The starting design is a nanobody that sits against a bacterial DUF2288 domain-containing protein.

Target sequence: MPDLRAELIANLDESEWEWLIPHVKRDAVILVTPKLNLLDVGIAIAGDKISEVQQWIDQQLLAKPSTVQLGEWNANPNKRFSTLIIQPYVLIQEIPTTSE

Starting nanobody: DVQLVESGGGLVQPGGSLRLSCAASGFTIRDYIMGWFRQAPGKEREFIGAIIRGSGVTYYADSEQGRFTISRDNSKNTLYLQMNSLRPEDTAVYYCAKQVVERRGGIVVSGKLYWGQGTLVTVSS

Co-folded model of the target and the binder:
Amino acid sequence: MPDLRAELIANLDESEWEWLIPHVKRDAVILVTPKLNLLDVGIAIAGDKISEVQQWIDQQLLAKPSTVQLGEWNANPNKRFSTLIIQPYVLIQEIPTTSE
Amino acid sequence: DVQLVESGGGLVQPGGSLRLSCAASGFTIRDYIMGWFRQAPGKEREFIGAIIRGSGVTYYADSEQGRFTISRDNSKNTLYLQMNSLRPEDTAVYYCAKQVVERRGGIVVSGKLYWGQGTLVTVSS
């Protein structure tokens, strides 16, 4: 049996907001709070862990981007995100500004 | 040709520390997501953590509880795993891994991992 975490890491990436816009238009983007590990969220969704995912949604730890956020990010389309694709969804997480 | 060579494994007492290295050749490590995994005897391979290309943001599995740190030295093209407060249950073969991806429109559409050969870490008194 393939290692699910290995498969998800193979699909982990860093992308610019501009590249994510088409996926927002198809209502596929899920914003993951910095409090959660993006890979753990991806594993739970891919593993169909409905109760755990619902708890995160109820706690507003997973959500669609807000209209305010979309406005801010559209004004800075070079903003970078960690991305993880779990078809049909694109999970995104903001990257803190880092040096170098 | 792509190679990943892990080193730095060995015997260490509980509570000790060890730094593993993964020397990469055939590619530039900062251009790819790199990760560390381990496999204890009779168990499935377990994710430890990963470091994102470019930015260097890291993701760790909860099981290590903040004891491990991933870093890279781009000038030496080497990935590191610093392991502290080692316990007997950390005994395993440790592997580094390189992401191999195809992108479309800046988004990954196909991804795989390329694995190193592993280095054994034994934590025992």

Numbering runs sequentially along each chain and follows no antibody scheme. The binder's CDR loops gather around the target strand from L12 to S15. Its framework residues F37 and F47, along with part of CDR3, cover the target helix carrying R5, A6, I9 and A10. All structures and binding effects here are computed, and it would take experiments to confirm them.

## Round 1: I33T/V109I

In CDR1, I33 rests on target L12 and D13, while V109 in CDR3 has no steady contact. What does I33T/V109I do?

The variant is far superior by the score and becomes the best design so far. T33 still touches target L12 and now hydrogen-bonds to its backbone, while I109 finds no lasting partner. The new hydroxyl is the likelier cause, though this round cannot separate the edits.

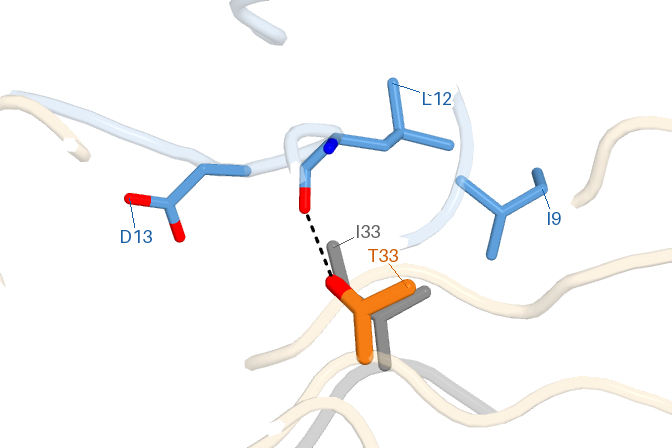
I33T beside target I9, L12 and D13, with the old side chain gray, the new one orange and target residues blue. The close-ups each come from a single predicted structure, whose polar contacts are dashed; some don't hold up in repeat predictions, and the text doesn't count them.

## Round 2: R53H/G105M

R53 in CDR2 forms a salt bridge with target D13 and bonds to the E14 backbone, but lies near the target's positive R80. G105 in CDR3 grazes target W19. Is R53H/G105M a good trade?

It is inferior by the score and is dropped. H53 hydrogen-bonds to the same partners, and M105 lies against W19. Losing the salt bridge may outweigh the added packing.

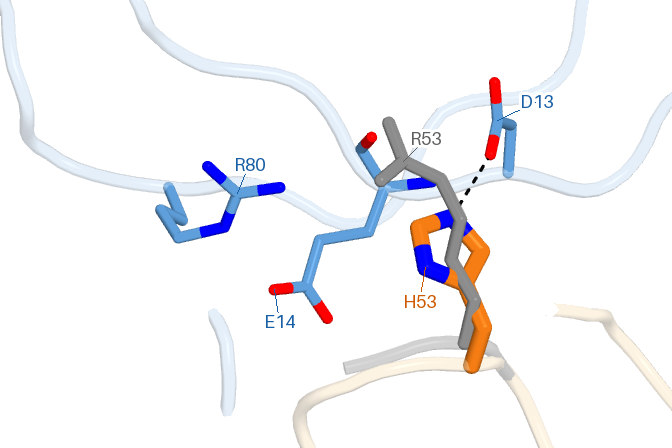
R53H with target D13, E14 and R80.

## Round 3: K112S

K112 in CDR3 only brushes target A10. Can K112S matter?

Yes: it is superior by the score and is carried forward. S112 hardly reaches A10 either. Elsewhere, binder W115 gains contact with target A6, and binder G106 loses its backbone bond to target S15. These contacts offer no clear explanation.

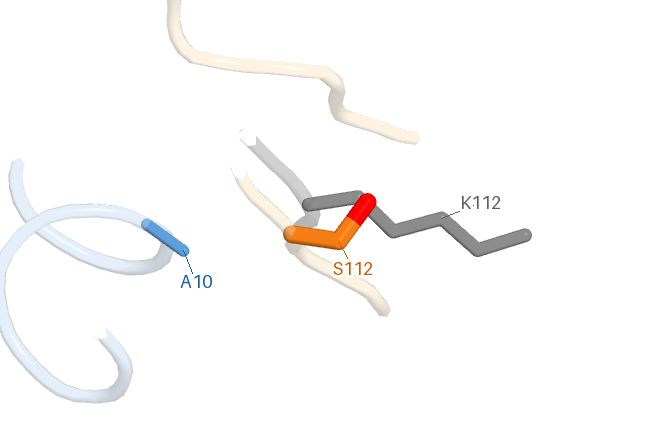
K112S near target A10.

## Round 4: R103N/S112M

In CDR3, R103 pairs its charge with target D13, and S112 skims target A10. How does R103N/S112M fare?

By the score it is far inferior, and it has no reliable predicted pose. The missing positive charge is a plausible cause, but the methionine could contribute.

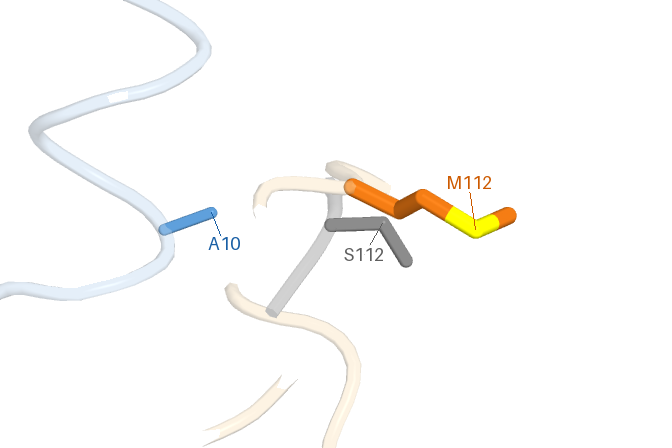
S112M near target A10.

## Round 5: Q99N

Q99 in CDR3 rests on target A10 and hydrogen-bonds to the backbone of A10 and L12. What happens when Q99N shortens it by a carbon?

The result is inferior by the score. N99 keeps its hold on A10 but loses the L12 bond, suggesting that the amide needs glutamine's reach.

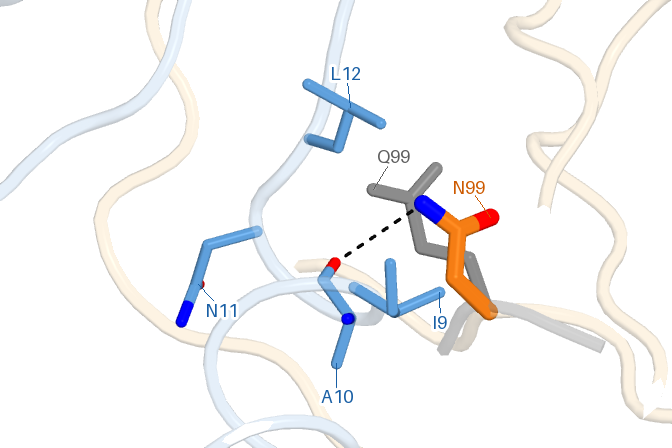
Q99N with target I9, A10, N11 and L12.

## Round 6: A50M/I107V

A50 in CDR2 touches target I9, and I107 in CDR3 touches target I85. What comes of enlarging one and trimming the other with A50M/I107V?

This pair proves far inferior by the score. V107 keeps I85, and M50 extends to target L12, while binder T33 loses both its bond and its packing there. Methionine may crowd out the threonine, although neither edit is tested alone.

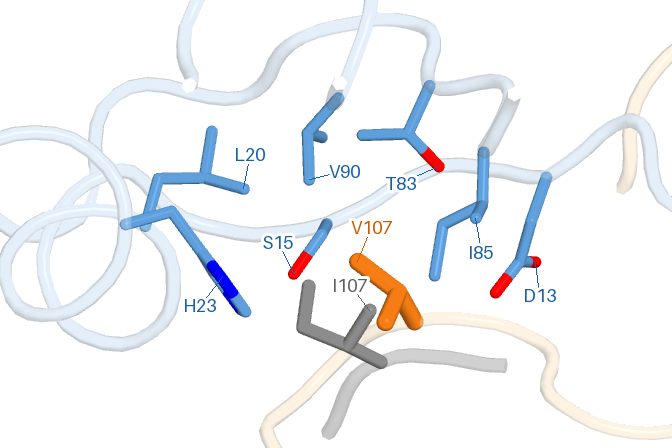
I107V among target residues including L20, H23 and I85.

## Round 7: Q99M

Binder Q99 links the backbone of target A10 and L12. Can Q99M, similar in length but nonpolar, serve instead?

No, it is far inferior by the score. M99 nestles against target I9 and A10 without those hydrogen bonds, and binder T33 lets go of target L12. Length without the amide appears insufficient.

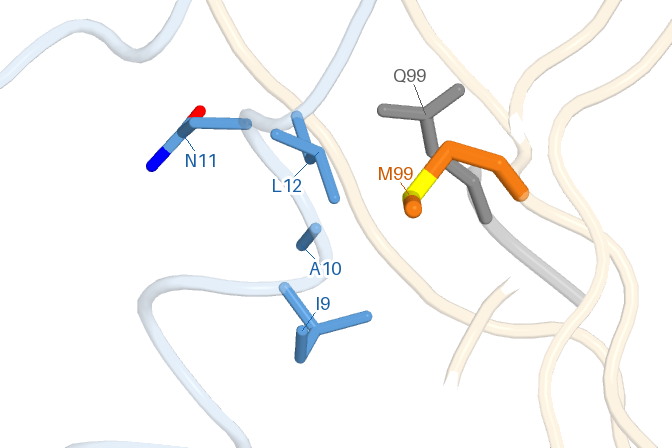
Q99M beside target I9 through L12.

## Round 8: Y59K

Y59 in CDR2 lies against target L12, L38 and L39 and hydrogen-bonds to target S82 and Q93. What does Y59K change?

The two designs are about level by the score, and tyrosine stays. K59 retains only L39 and Q93. Perhaps its long chain and polar tip preserve what matters most here.

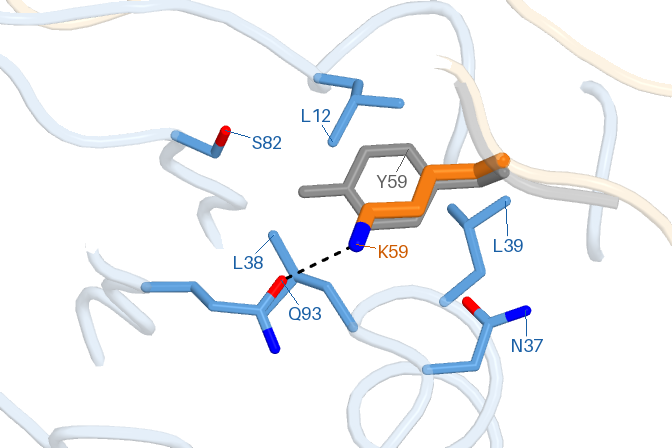
Y59K with target L12, L38, L39, S82 and Q93.

## Round 9: Q99D

Suppose Q99D puts an acid where the binder's amide meets the backbone of target A10 and L12. What follows?

The variant is far inferior by the score and cannot be placed on the target with confidence. Aspartate is shorter and cannot donate hydrogen bonds, so it probably suits backbone carbonyls poorly.

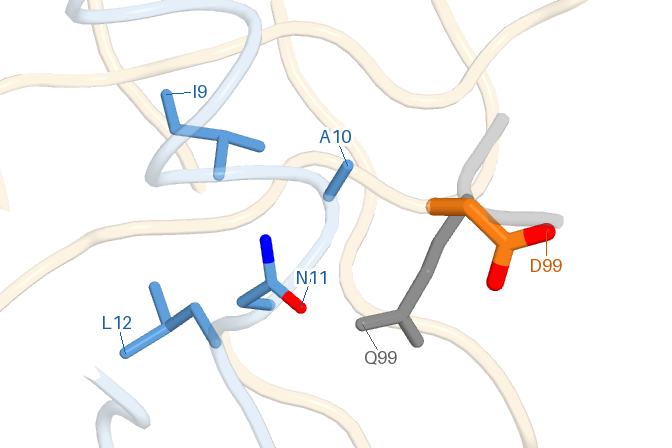
Q99D laid onto the earlier design's pose, with target I9 through L12.

## Round 10: V108P/L113V

Within CDR3, V108 contacts target N11 and D13, and L113 spans target A6 and A10. Where does V108P/L113V land?

It comes out inferior by the score. P108 adds contact with target I85, while V113 no longer reaches A10. Either reduced coverage of the helix or proline's constraint on the loop could be responsible.

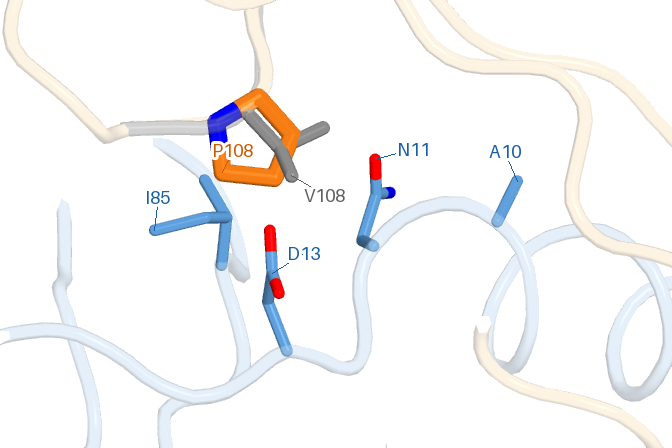
V108P with target A10, N11, D13 and I85.

## Round 11: S55Y/Q99I

S55 in CDR2 hydrogen-bonds to target E14 and touches target I95, while binder Q99 bonds to target A10 and L12. How does the interface take S55Y/Q99I?

The design is far inferior by the score, with no dependable pose to inspect. Isoleucine lacks the amide, which fits the earlier losses at 99, but tyrosine's share is unknown.

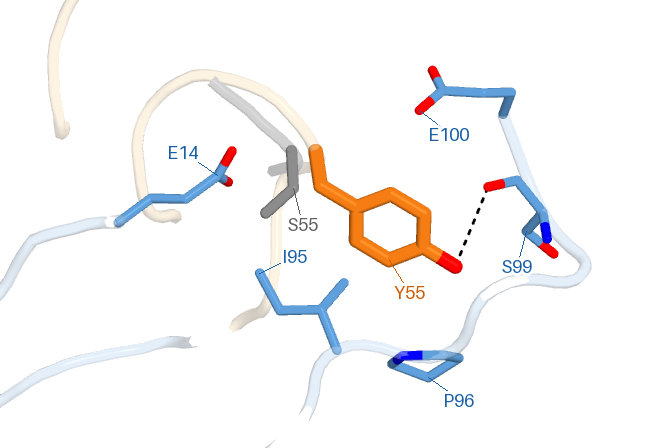
S55Y near target E14, I95 and P96.

## Round 12: S55F/R103M

Binder S55 bonds to target E14, and binder R103 forms a salt bridge with target D13. What if S55F/R103M makes both hydrophobic?

By the score, the result is far inferior. F55 keeps the backbone bond to E14 and the contact with target I95 but loses serine's side-chain bond, and M103 scarcely meets D13. This acidic stretch seems to prefer polar partners, though the blame cannot be divided.

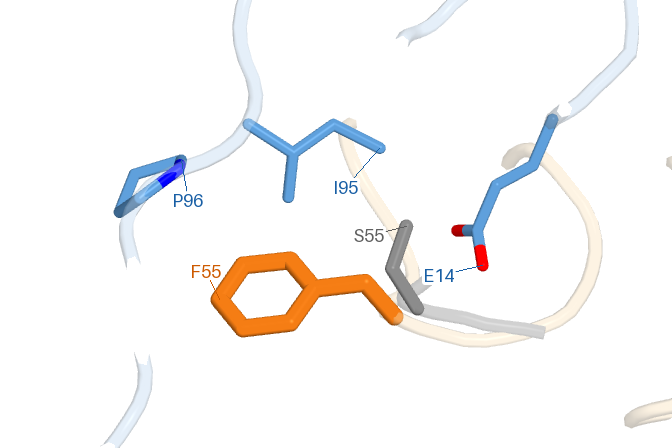
S55F near target E14, I95 and P96.

## Round 13: T33I

Binder T33 touches target L12 and bonds to its backbone. What happens if T33I restores the original residue while I109 and S112 remain?

The reversal is far inferior by the score. I33 rests on target L12 and D13 without the hydrogen bond. This isolates threonine's value, which probably comes from its hydroxyl.

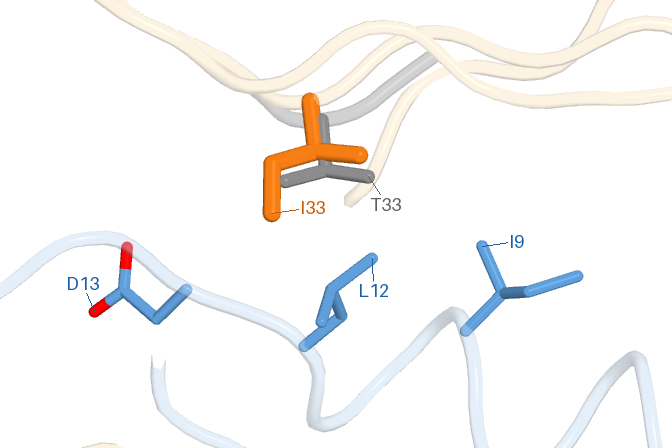
T33I with target I9, L12 and D13.

## Round 14: T33I/S112K

Again binder T33 starts out bonded to target L12, with S112 just brushing target A10. Does reverting both, as T33I/S112K, tell a different story?

It too is far inferior by the score to the best design so far. I33 lacks the backbone bond, and K112 stays marginal. Only V109I remains of the accepted edits, and it evidently cannot sustain the gain alone.

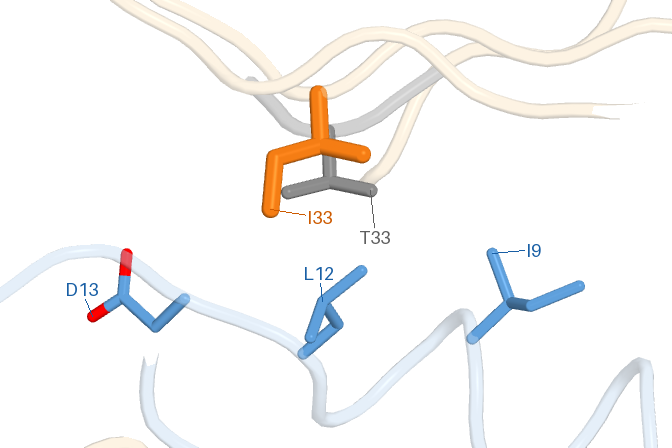
T33I, from the paired edit, with target I9, L12 and D13.

## Round 15: G106D

G106 in CDR3 lightly touches target D13, S15 and W19. What does it mean to give it a side chain with G106D?

The edit is inferior by the score. Yet D106 bonds to target S15 and the E16 backbone, leans on W19 and forms a salt bridge with R80. Binder I107 meanwhile trades target I85 for W19. That shift, or the loss of glycine's flexibility, may cancel the benefit.

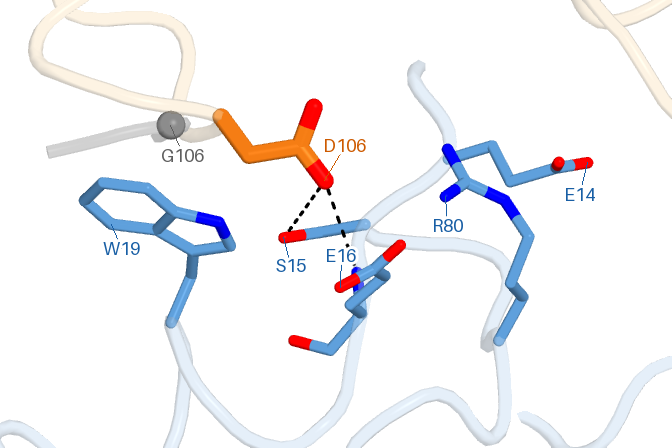
G106D with target S15, E16, W19 and R80.

## Round 16: Q99Y/G111M

Binder Q99 holds the backbone of target A10 and L12, and G111 in CDR3 grazes target A10 and N11. How does the bulkier Q99Y/G111M do?

It is inferior by the score. The pose shifts: Y99 bonds to the target's A6 backbone, M111 meets target E7 and A10, and binder D62 pairs with target R5. Binder T33 loses target L12, and the new contacts seem to compensate only partly.

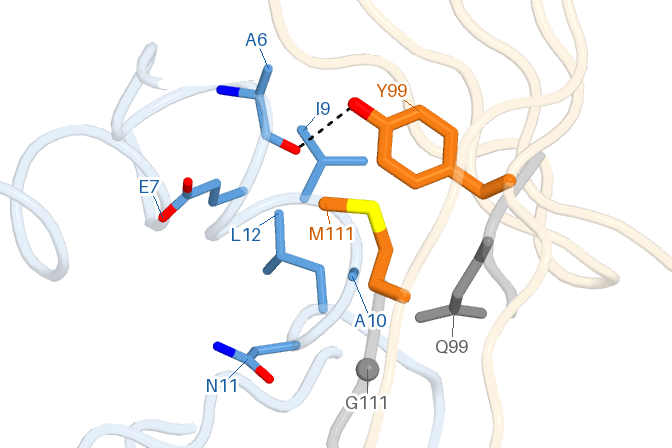
Q99Y/G111M with target A6, E7, I9, A10 and L12.

## What the target wants

The best design overall comes from round 3 and carries I33T/V109I/K112S. It is far superior to the start by the score, and its interface is predicted with confidence.

Final nanobody: DVQLVESGGGLVQPGGSLRLSCAASGFTIRDYTMGWFRQAPGKEREFIGAIIRGSGVTYYADSEQGRFTISRDNSKNTLYLQMNSLRPEDTAVYYCAKQVVERRGGIVISGSLYWGQGTLVTVSS

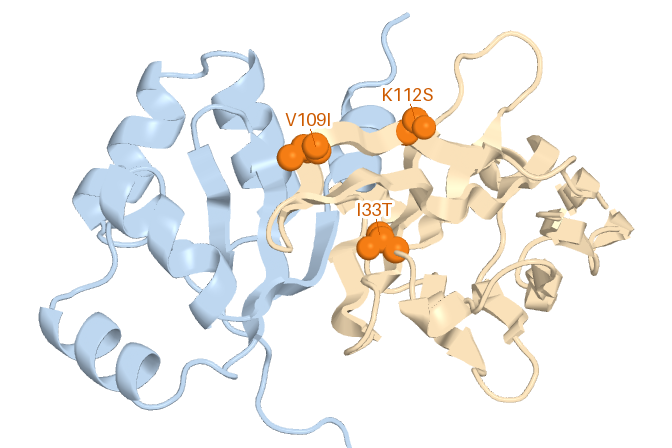
The final complex, with the target pale blue, the binder pale orange and the side chains changed by I33T/V109I/K112S as orange spheres.

Above all, the predictions favor neutral polar side chains that reach the target backbone around A10 and L12: threonine at binder position 33 and glutamine at 99. They also favor serine over lysine at 112, for unclear reasons, while 59 accepts tyrosine or lysine.

Paired edits give less certain support for keeping the binder's arginines at 53 and 103 facing target D13, serine at 55 beside target E14, a small residue at 50 against target I9, and leucine at 113 over the target helix.

The predictions argue against shortening Q99 or making it acidic or hydrophobic, and against aspartate at binder position 106. Added contacts do not by themselves improve predicted binding: every variant that gives up the bond from binder T33 to target L12 falls behind, whatever it gains elsewhere.